Designing an antibody Fv against ribosomal protein bS20

The target was bS20, a protein of the small ribosomal subunit, from Cytomitobacter. The site was a mostly helical surface in the C-terminal half of the sequence, mixing polar side chains with hydrophobic patches.

Target sequence: MANHTATKKRIRRDLKVRKSNKHDMSKLRTVVKSLKKSIENKENNADLFRKTQAYISKCGQKRIIHPANADRKISKLSKMFHSTV

Starting Fv: VH: EVQLQESGPSLVKPSQTLSLTCSVTGDSKKNGYWSWIRKFPGNKLEYMGYITRSGSPTYHPSLKSRISITRDTSKNQHYLQLSSVTTEDTATYYCANYVGDYWGEGTLVTVSA VL: DIVLTQSPATLSVTPGDSVSLSCRASQSVYDLLHWYQQKSHESPRLLIKYADTLQSGIPSRFSGSGSGTDFTLSINSVETEDFGMYFCQQWFGSPLTFGGGTKLEIK

Folding the sequences together gives this model.
């Protein structure tokens, strides 16, 4: 039979990880949306661009998104940004 | 077609400030991002920094205390100032657009007593 | 700083040879890697952007490949005008950095 104390510890750990991943995914969506809006409005904020790329890379490393999706986002957003500068 | 041209002194004494101008002609009259790059003896390239469309610069950390990049959009010019130069700042200086598909001809600056 | 290590430092070839130049990054730069050519007394010329995209006006004998940390510039059938320096540059991390270069010279 499973250890009651070990089962409760595992459940608490799983909930903490799930909450952290939800926060990271929400932040990722916000940052990417802000960058795309900046590009569409011809604001071309290089500082926002660099910070967004770094955060997408972090999310891929943490597997908040699939690493292949992180690679595609980084490449696509870089090409989009560079076409406006 | 965009053309860039560096201008300024070719000889600067140690401890002085190196000042260069990049003049931009052609389609570059649109607001763009502009960069300074230098090439040392021995073929080492260093990306010194760039200035955004709004005039906000970003600098290489090793130069941050003594570099200034500015622009004058009415003249289609951007400028490099590098203070407290030493002989280690002897290099060919290039201006370029941020994405690197247009470069000036380069200007050799020698720092010597 | 992201370090780009180019090899070989010098490559001696005969016109008509096909060659490959290597650029290795100290951490992933994804596909944000550009290749430049610089001939004597000229400014750098962008050849390849985003690892594999040939710039307009560059001969099709040039091609690029790679992603992450390992990148290759290939020249199919080297011509006499191709001799000179070749540099890679990464566009992912700050500061932007260049490789040390590969000299392509006539044998």
């Amino acid at each position: 039979m499973a250890n009651h104390t070990a089962t409760k510890k595992r459940i608490r750990r799983d909930l903490k990880v799930r909450k952290s991943n939800k926060h990271d995914m929400s932040k990722l969506r916000t940052v990417v949306k802000s960058l795309k809006k900046s590009i569409e409005n011809k604001e071309n904020n290089a500082d926002l661009f660099r910070k967004t790329q770094a955060y997408i890379s972090k999310c891929g490393q943490k597997r908040i998104i699939h690493p292949a999706n992180a690679d595609r986002k980084i490449s696509k957003l870089s090409k989009m940004f560079h076409s406006t500068v | 077609e965009v053309q860039l041209q560096e201008s300024g002194p070719s000889l600067v004494k140690p401890s002085q400030t190196l000042s260069l101008t990049c003049s931009v002609t052609g389609d570059s009259k649109k607001n763009g991002y502009w960069s300074w790059i230098r090439k040392f003896p021995g073929n080492k390239l260093e990306y010194m920094g760039y200035i955004t469309r709004s005039g906000s610069p970003t600098y290489h950390p090793s130069l941050k205390s003594r570099i200034s990049i500015t622009r004058d959009t009415s003249k289609n010019q951007h400028y490099l100032q590098l203070s407290s130069v030493t002989t280690e700042d002897t290099a060919t200086y290039y201006c370029a657009n941020y994405v690197g598909d247009y470069w000036g001809e380069g200007t050799l600056v020698t720092v010597s007593a | 700083d992201i370090v780009l290590t180019q090899s070989p430092a010098t490559l001696s070839v005969t016109p008509g040879d096909s060659v490959s130049l290597s650029c290795r990054a100290s951490q992933s730069v994804y596909d944000l890697l550009h290749w430049y050519q610089q001939k004597s007394h000229e400014s750098p010329r962008l050849l390849i952007k985003y690892a594999d995209t040939l710039q307009s006006g560059i001969p099709s004998r040039f091609s690029g490949s790679g992603s992450g940390t390992d990148f290759t510039l290939s020249i199919n059938s080297v011509e006499t005008e191709d001799f000179g320096m070749y540099f890679c540059q990464q566009w992912f991390g700050s500061p932007l950095t260049f490789g040390g270069g590969t000299k392509l010279e006539i044998k």

All structures were computed, and each change in binding reflects how a prediction model rated the variant's interface, with nothing measured. Numbering runs sequentially along each chain. Binder residues are marked heavy or light, and unmarked residues belong to the target.

At the start, the heavy chain lay against N44, A46, R50 and the target's C-terminal end, while the light chain reached R50, Q53, S57 and the helical face from D71 to H82. Each design was built on and compared with the best so far, called the reference, which was initially the starting Fv.

1. Heavy Y to W at position 33, heavy T to Y at position 58 and light L to E at position 32 had essentially no predicted effect on binding. Heavy W33 added N44 to its neighbours, heavy Y58 reached A46 and hydrogen bonded to D47, and light E32 exchanged packing against S78 for a hydrogen bond. The added contacts brought no net benefit, so the reference stayed.

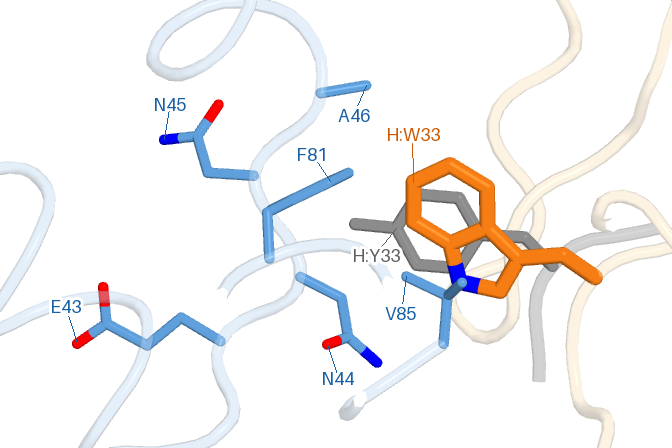
Heavy Y to W at position 33, with the old side chain gray, the new one orange, and target residues including N44, A46, F81 and V85 blue. The close-ups each come from a single predicted structure, whose polar contacts are dashed; the description keeps to bonds found in a majority of the models.

2. The binder received heavy Y to H at position 50, light Y to N at position 30 and light L to I at position 32. Predicted binding was impaired. Heavy H50 only grazed A46, where tyrosine had packed, and the shorter light N30 bonded to the D71 backbone but lost S57. Light I32 still rested on S78, making the other replacements the likelier causes.

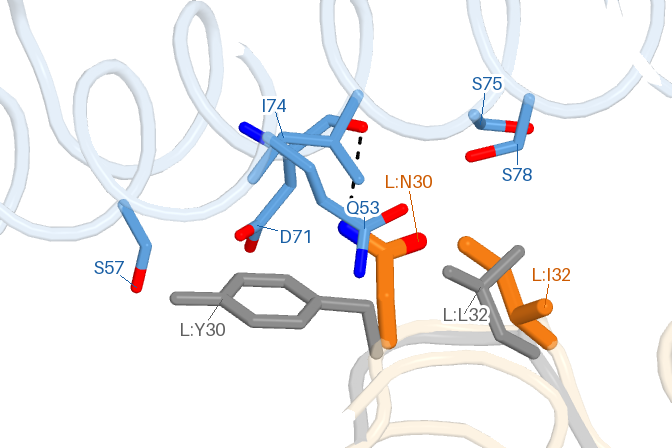
Light Y to N at position 30 and L to I at position 32, near S57, D71, I74 and S78.

3. With light Y to H at position 30 and light L to E at position 32, predicted affinity improved, and this became the reference. Light H30 kept the hydrogen bond to S57 and added one to D71, plausibly because both imidazole nitrogens can take polar partners. Light E32 lay against I74 and bonded to S78, while light Y50 gained bonds to the S78 side chain and backbone. Design 1 had included the glutamate without a gain, which hints at the histidine, although neither was tested alone.

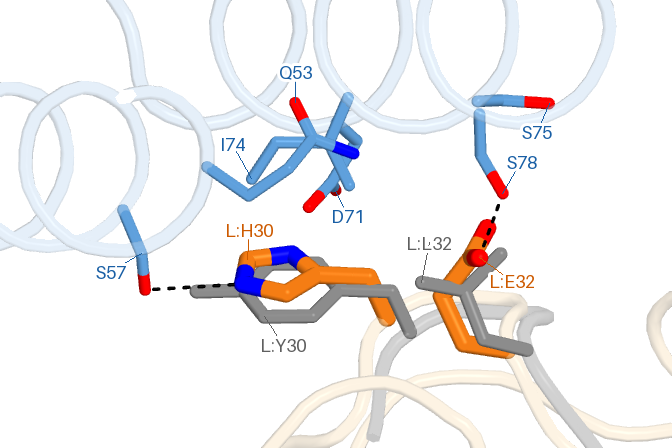
Light Y to H at position 30 and L to E at position 32, near S57, D71, I74 and S78.

4. Heavy N to V at position 31 with light F to G at position 92 was predicted to be strongly unfavorable, and the Fv could not be placed reliably. Heavy N31 had made no lasting contact, whereas light F92 had covered Q53, S57 and I74 and bonded to R50 through its backbone. Glycine removed the ring and may also have loosened that backbone.

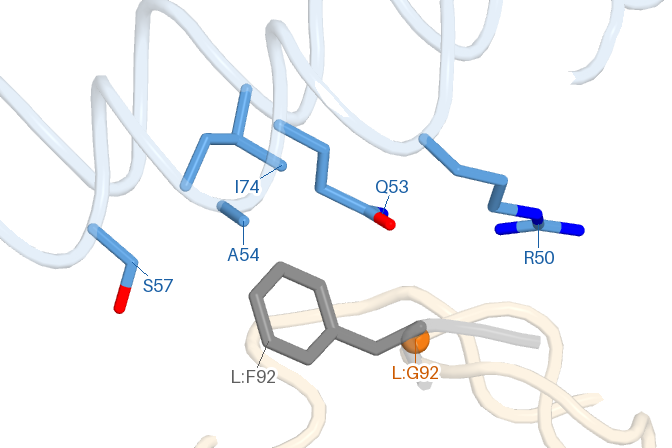
Light F to G at position 92, near R50, Q53, S57 and I74.

5. The replacements were heavy Y to W at position 50 and light E to F at position 32. A large loss of predicted binding followed, with no dependable pose. Phenylalanine could not reproduce the bond from light E32 to S78, and tryptophan may have been too bulky where heavy Y50 had met A46.

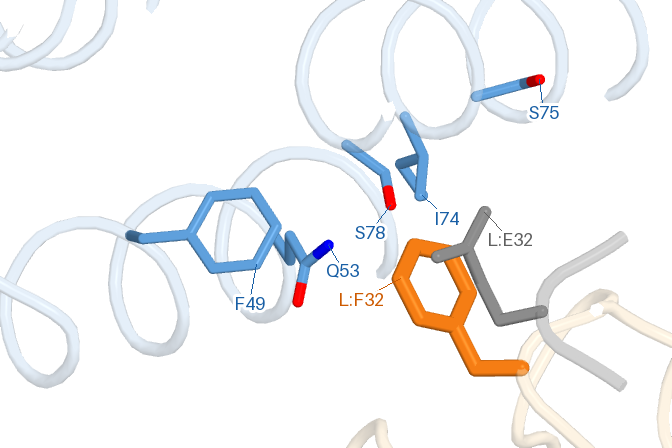
Light E to F at position 32, near F49, I74 and S78.

6. For light E to L at position 32 and light W to I at position 91, modelled affinity was compromised. Light L32 packed against I74 and S78 without the hydrogen bond, and light Y50 lost its hold on S78 too. Light I91 still touched H82 but lacked the backbone bond to R50. The loss of polar contacts at either spot could have been responsible.

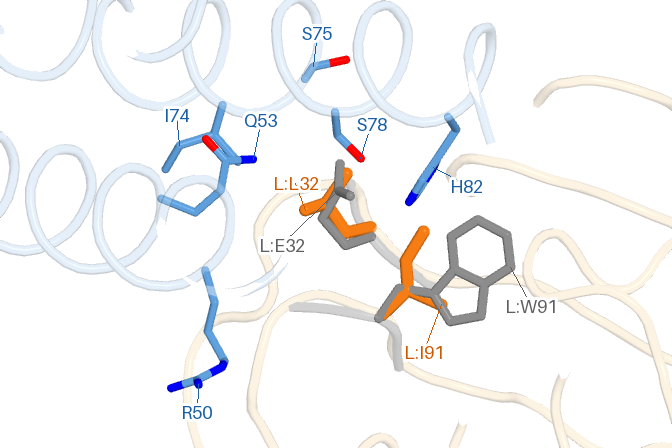
Light E to L at position 32 and W to I at position 91, near R50, I74, S78 and H82.

7. Light H to F at position 30 with light E to N at position 32 was unfavorable in the prediction. Light F30 packed against S57, D71 and I74, but its ring could not form histidine's hydrogen bonds. Light N32 kept the bond to S78 and lost I74. A new salt bridge between light D31 and K79 apparently did not compensate.

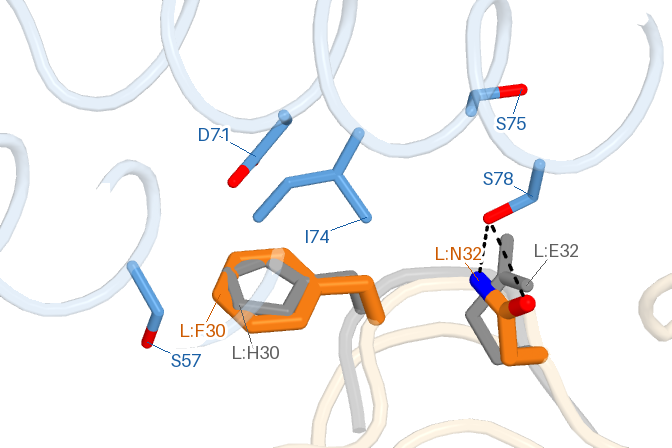
Light H to F at position 30 and E to N at position 32, near S57, D71, I74 and S78.

8. The heavy chain was changed by Y to G at position 33 and Y to S at position 98. Computed binding was severely impaired, and the pose became uncertain. Heavy Y33 had contacted N44, F81 and V85, while heavy Y98 had bonded to R50 and leaned on H82 and V85. Removing both rings probably stripped away much of the packing around the target's C-terminal end.

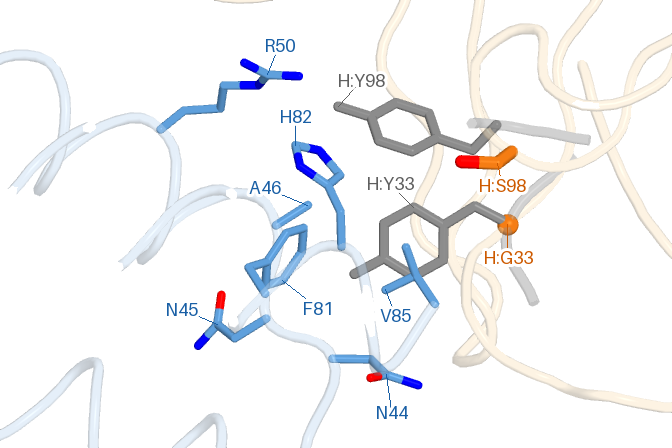
Heavy Y to G at position 33 and Y to S at position 98, laid onto the reference pose near N44, R50, F81, H82 and V85.

9. With heavy Y to R at position 98 and light Y to Q at position 50, expected affinity fell sharply, leaving no trustworthy complex to inspect. Arginine would have brought a positive charge toward R50, the partner of heavy Y98. Glutamine could still hydrogen bond, but lacked the broad ring that light Y50 had laid against S78 and K79.

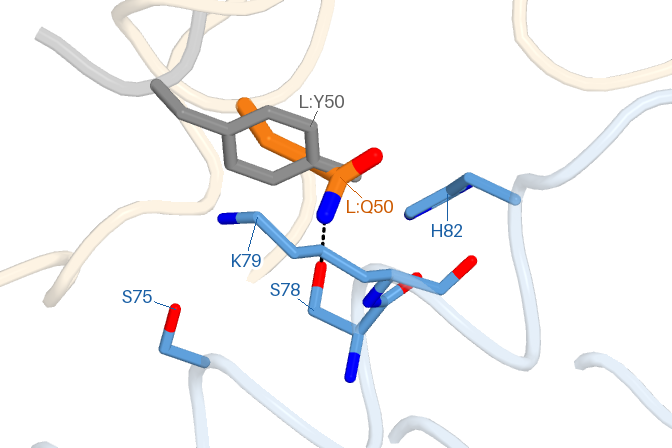
Light Y to Q at position 50, near S78, K79 and H82.

10. Heavy G to E at position 32 with light E to M at position 32 was modelled as unfavorable. Heavy E32 found no stable partner. Light M32 packed against F49, I74 and S78 but gave up the bond to S78, suggesting that wider hydrophobic contact was a poor substitute for a polar partner there.

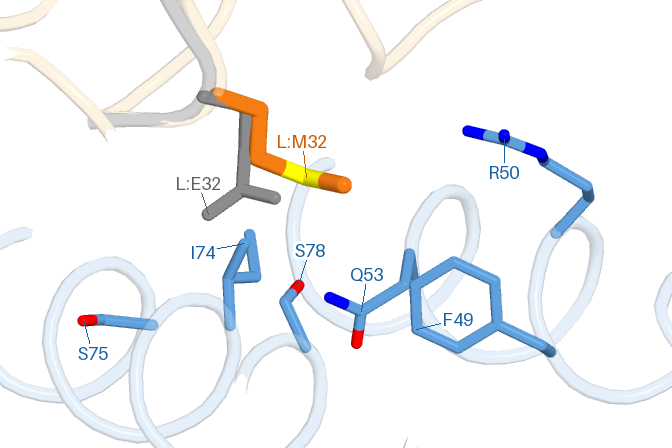
Light E to M at position 32, near F49, I74 and S78.

11. The light chain took H to F at position 30 and W to R at position 91. Predicted binding deteriorated greatly, and no pose was convincing. Phenylalanine again removed the groups that had bonded to S57 and D71. The loss exceeded that of design 7, perhaps because light R91 put a positive charge beside R50, though the designs also differed at light position 32.

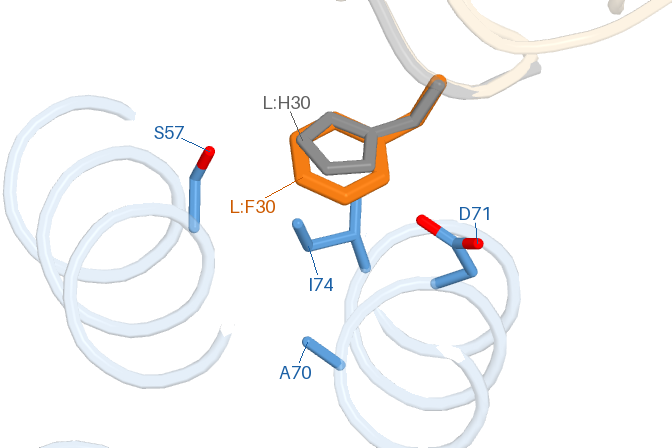
Light H to F at position 30, laid onto the reference pose near S57, D71 and I74.

12. For heavy T to M at position 52 and light H to S at position 30, computed affinity was badly compromised, with the Fv's placement unresolved. Serine was probably too short to span S57 and D71 or cover I74 as light H30 had. Heavy T52 had only brushed A46, but crowding by the larger methionine could not be excluded.

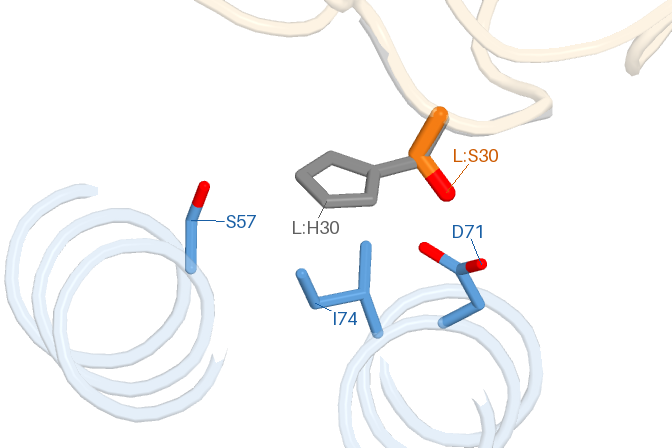
Light H to S at position 30, laid onto the reference pose near S57, D71 and I74.

13. Heavy S to P at position 28, heavy Y to W at position 33 and light D to S at position 31 were together predicted to be favorable, and all entered the reference. Heavy W33 lost tyrosine's bond to the N44 backbone but spread its larger ring across N44, A46, F81 and V85. Heavy P28 made no lasting contact, light S31 let go of S75, and light Y50 lost S78. The broader packing may have helped, but the same tryptophan appeared in the neutral design 1, so the contacts did not fully explain the gain.

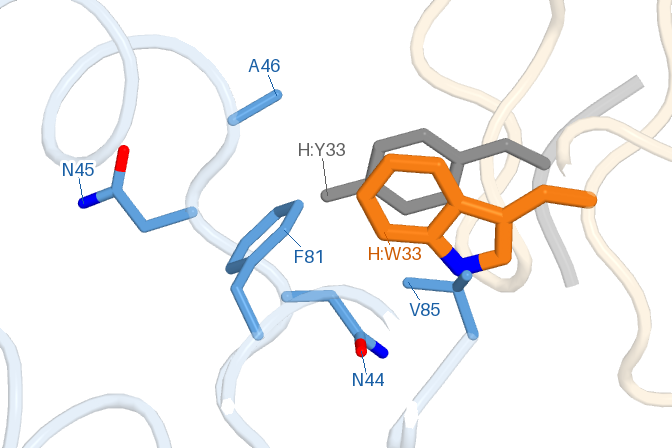
Heavy Y to W at position 33, near N44, A46, F81 and V85.

14. The binder was altered by heavy Y to V at position 50 and light H to L at position 30. The result was a large impairment of modelled binding. Heavy V50 only skimmed A46, much like the tyrosine in this reference. Light L30 packed against D71 and I74 but lost the bonds to S57 and D71. The disturbance seemed to spread, since light E32 and light F92 both lost I74, and the latter's bond to R50 disappeared. New contacts between heavy R53 and K42 did not rescue the design.

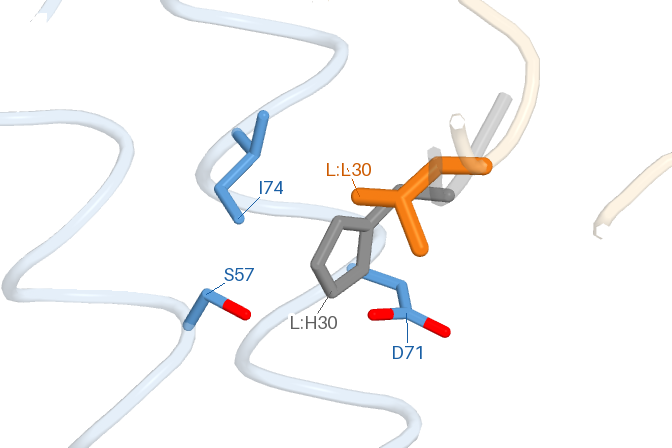
Light H to L at position 30, near S57, D71 and I74.

15. With heavy W to A at position 33, light Y to E at position 50 and light L to E at position 96, predicted affinity dropped steeply and no reliable pose emerged. Alanine could not have covered the patch beneath heavy W33. Light Y50 had rested on K79 and light L96 had grazed R50, so the glutamates might have found opposite charges, but any such attraction was evidently insufficient.

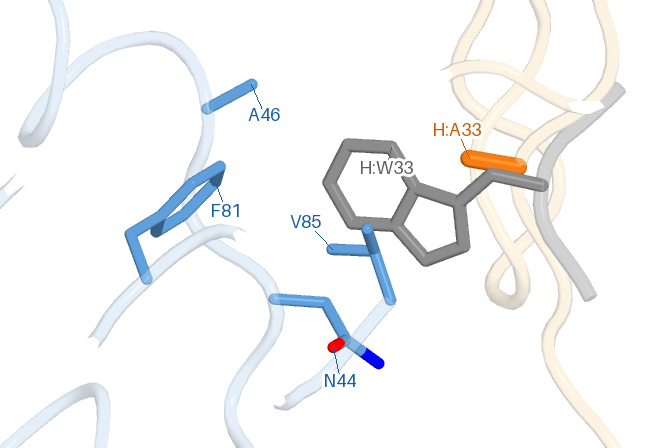
Heavy W to A at position 33, laid onto the reference pose near N44, A46, F81 and V85.

16. Heavy G to R at position 32 with light W to I at position 91 was computed to favor binding, and the pair was carried forward. Heavy R32 only brushed V85, while light I91 kept the backbone bond to R50 and lost H82, so the contacts offered no clear reason. The same isoleucine had appeared in design 6, where the R50 bond and light E32 were both missing, so its effect may have depended on its neighbours.

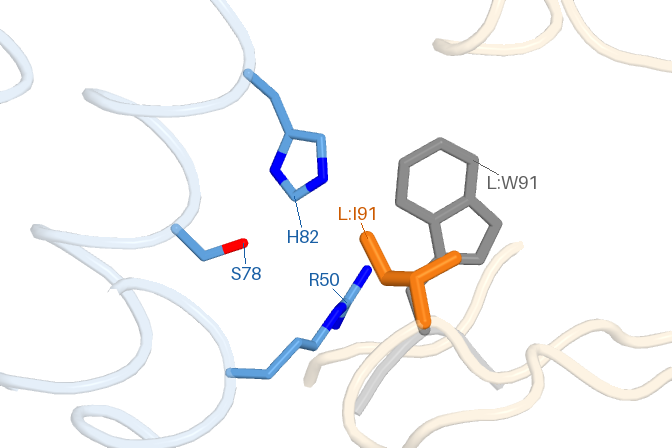
Light W to I at position 91, near R50, S78 and H82.

17. The replacements were heavy V to I at position 99 and light I to Y at position 91. Weaker predicted binding followed. Heavy I99 packed against V85 instead of H82, while light Y91 kept the R50 bond and picked up H82, to which light Y50 also bonded. These contacts did not readily explain the decline.

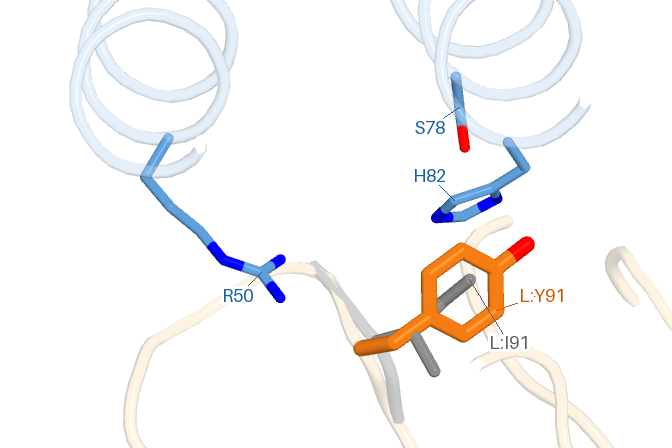
Light I to Y at position 91, near R50, S78 and H82.

18. For heavy Y to F at position 50 and heavy T to N at position 52, expected affinity was essentially unaltered, and the reference was kept. Heavy F50 sat against A46 as tyrosine had, and heavy N52 made only glancing contact with N44. The tyrosine hydroxyl therefore seemed dispensable.

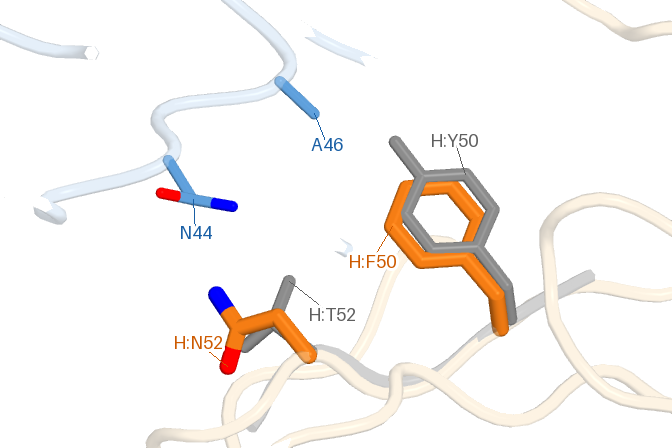
Heavy Y to F at position 50 and T to N at position 52, near N44 and A46.

The best overall was design 16, with a confidently modelled interface and far better predicted binding than the start. It carried light H30 and light E32 from design 3, heavy P28, heavy W33 and light S31 from design 13, and its own heavy R32 and light I91.

Final Fv: VH: EVQLQESGPSLVKPSQTLSLTCSVTGDPKKNRWWSWIRKFPGNKLEYMGYITRSGSPTYHPSLKSRISITRDTSKNQHYLQLSSVTTEDTATYYCANYVGDYWGEGTLVTVSA VL: DIVLTQSPATLSVTPGDSVSLSCRASQSVHSELHWYQQKSHESPRLLIKYADTLQSGIPSRFSGSGSGTDFTLSINSVETEDFGMYFCQQIFGSPLTFGGGTKLEIK

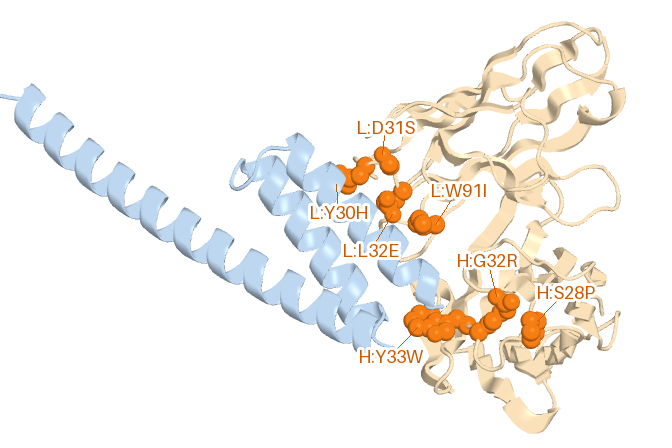
The whole final complex, with the target pale blue, the binder pale orange and side chains that differ from the start as orange spheres.

Because replacements always came in groups, the preferences at single positions remain inferences. On the light chain, the predictions favored side chains that could both pack and hydrogen bond: histidine at position 30 to link S57 and D71, and glutamate at position 32 to meet S78, each also resting on I74. The best designs kept light F92 over Q53, S57 and I74, and light Y50 against K79. Light positions 91 and 92 held R50 through their backbones, and isoleucine could serve at 91 without a ring.

On the heavy chain, the predictions favored a large aromatic at position 33 over N44, A46, F81 and V85, tyrosine at 98 for R50, H82 and V85, and tyrosine or phenylalanine at 50 beside A46. Heavy R53, bonded to N44 and the T84 backbone, and heavy V99, against H82, completed the interface. The predictions went against designs that put nonpolar or shorter side chains at light positions 30 and 32, placed arginine beside R50, or removed the rings at heavy positions 33 and 98 or light positions 50 and 92.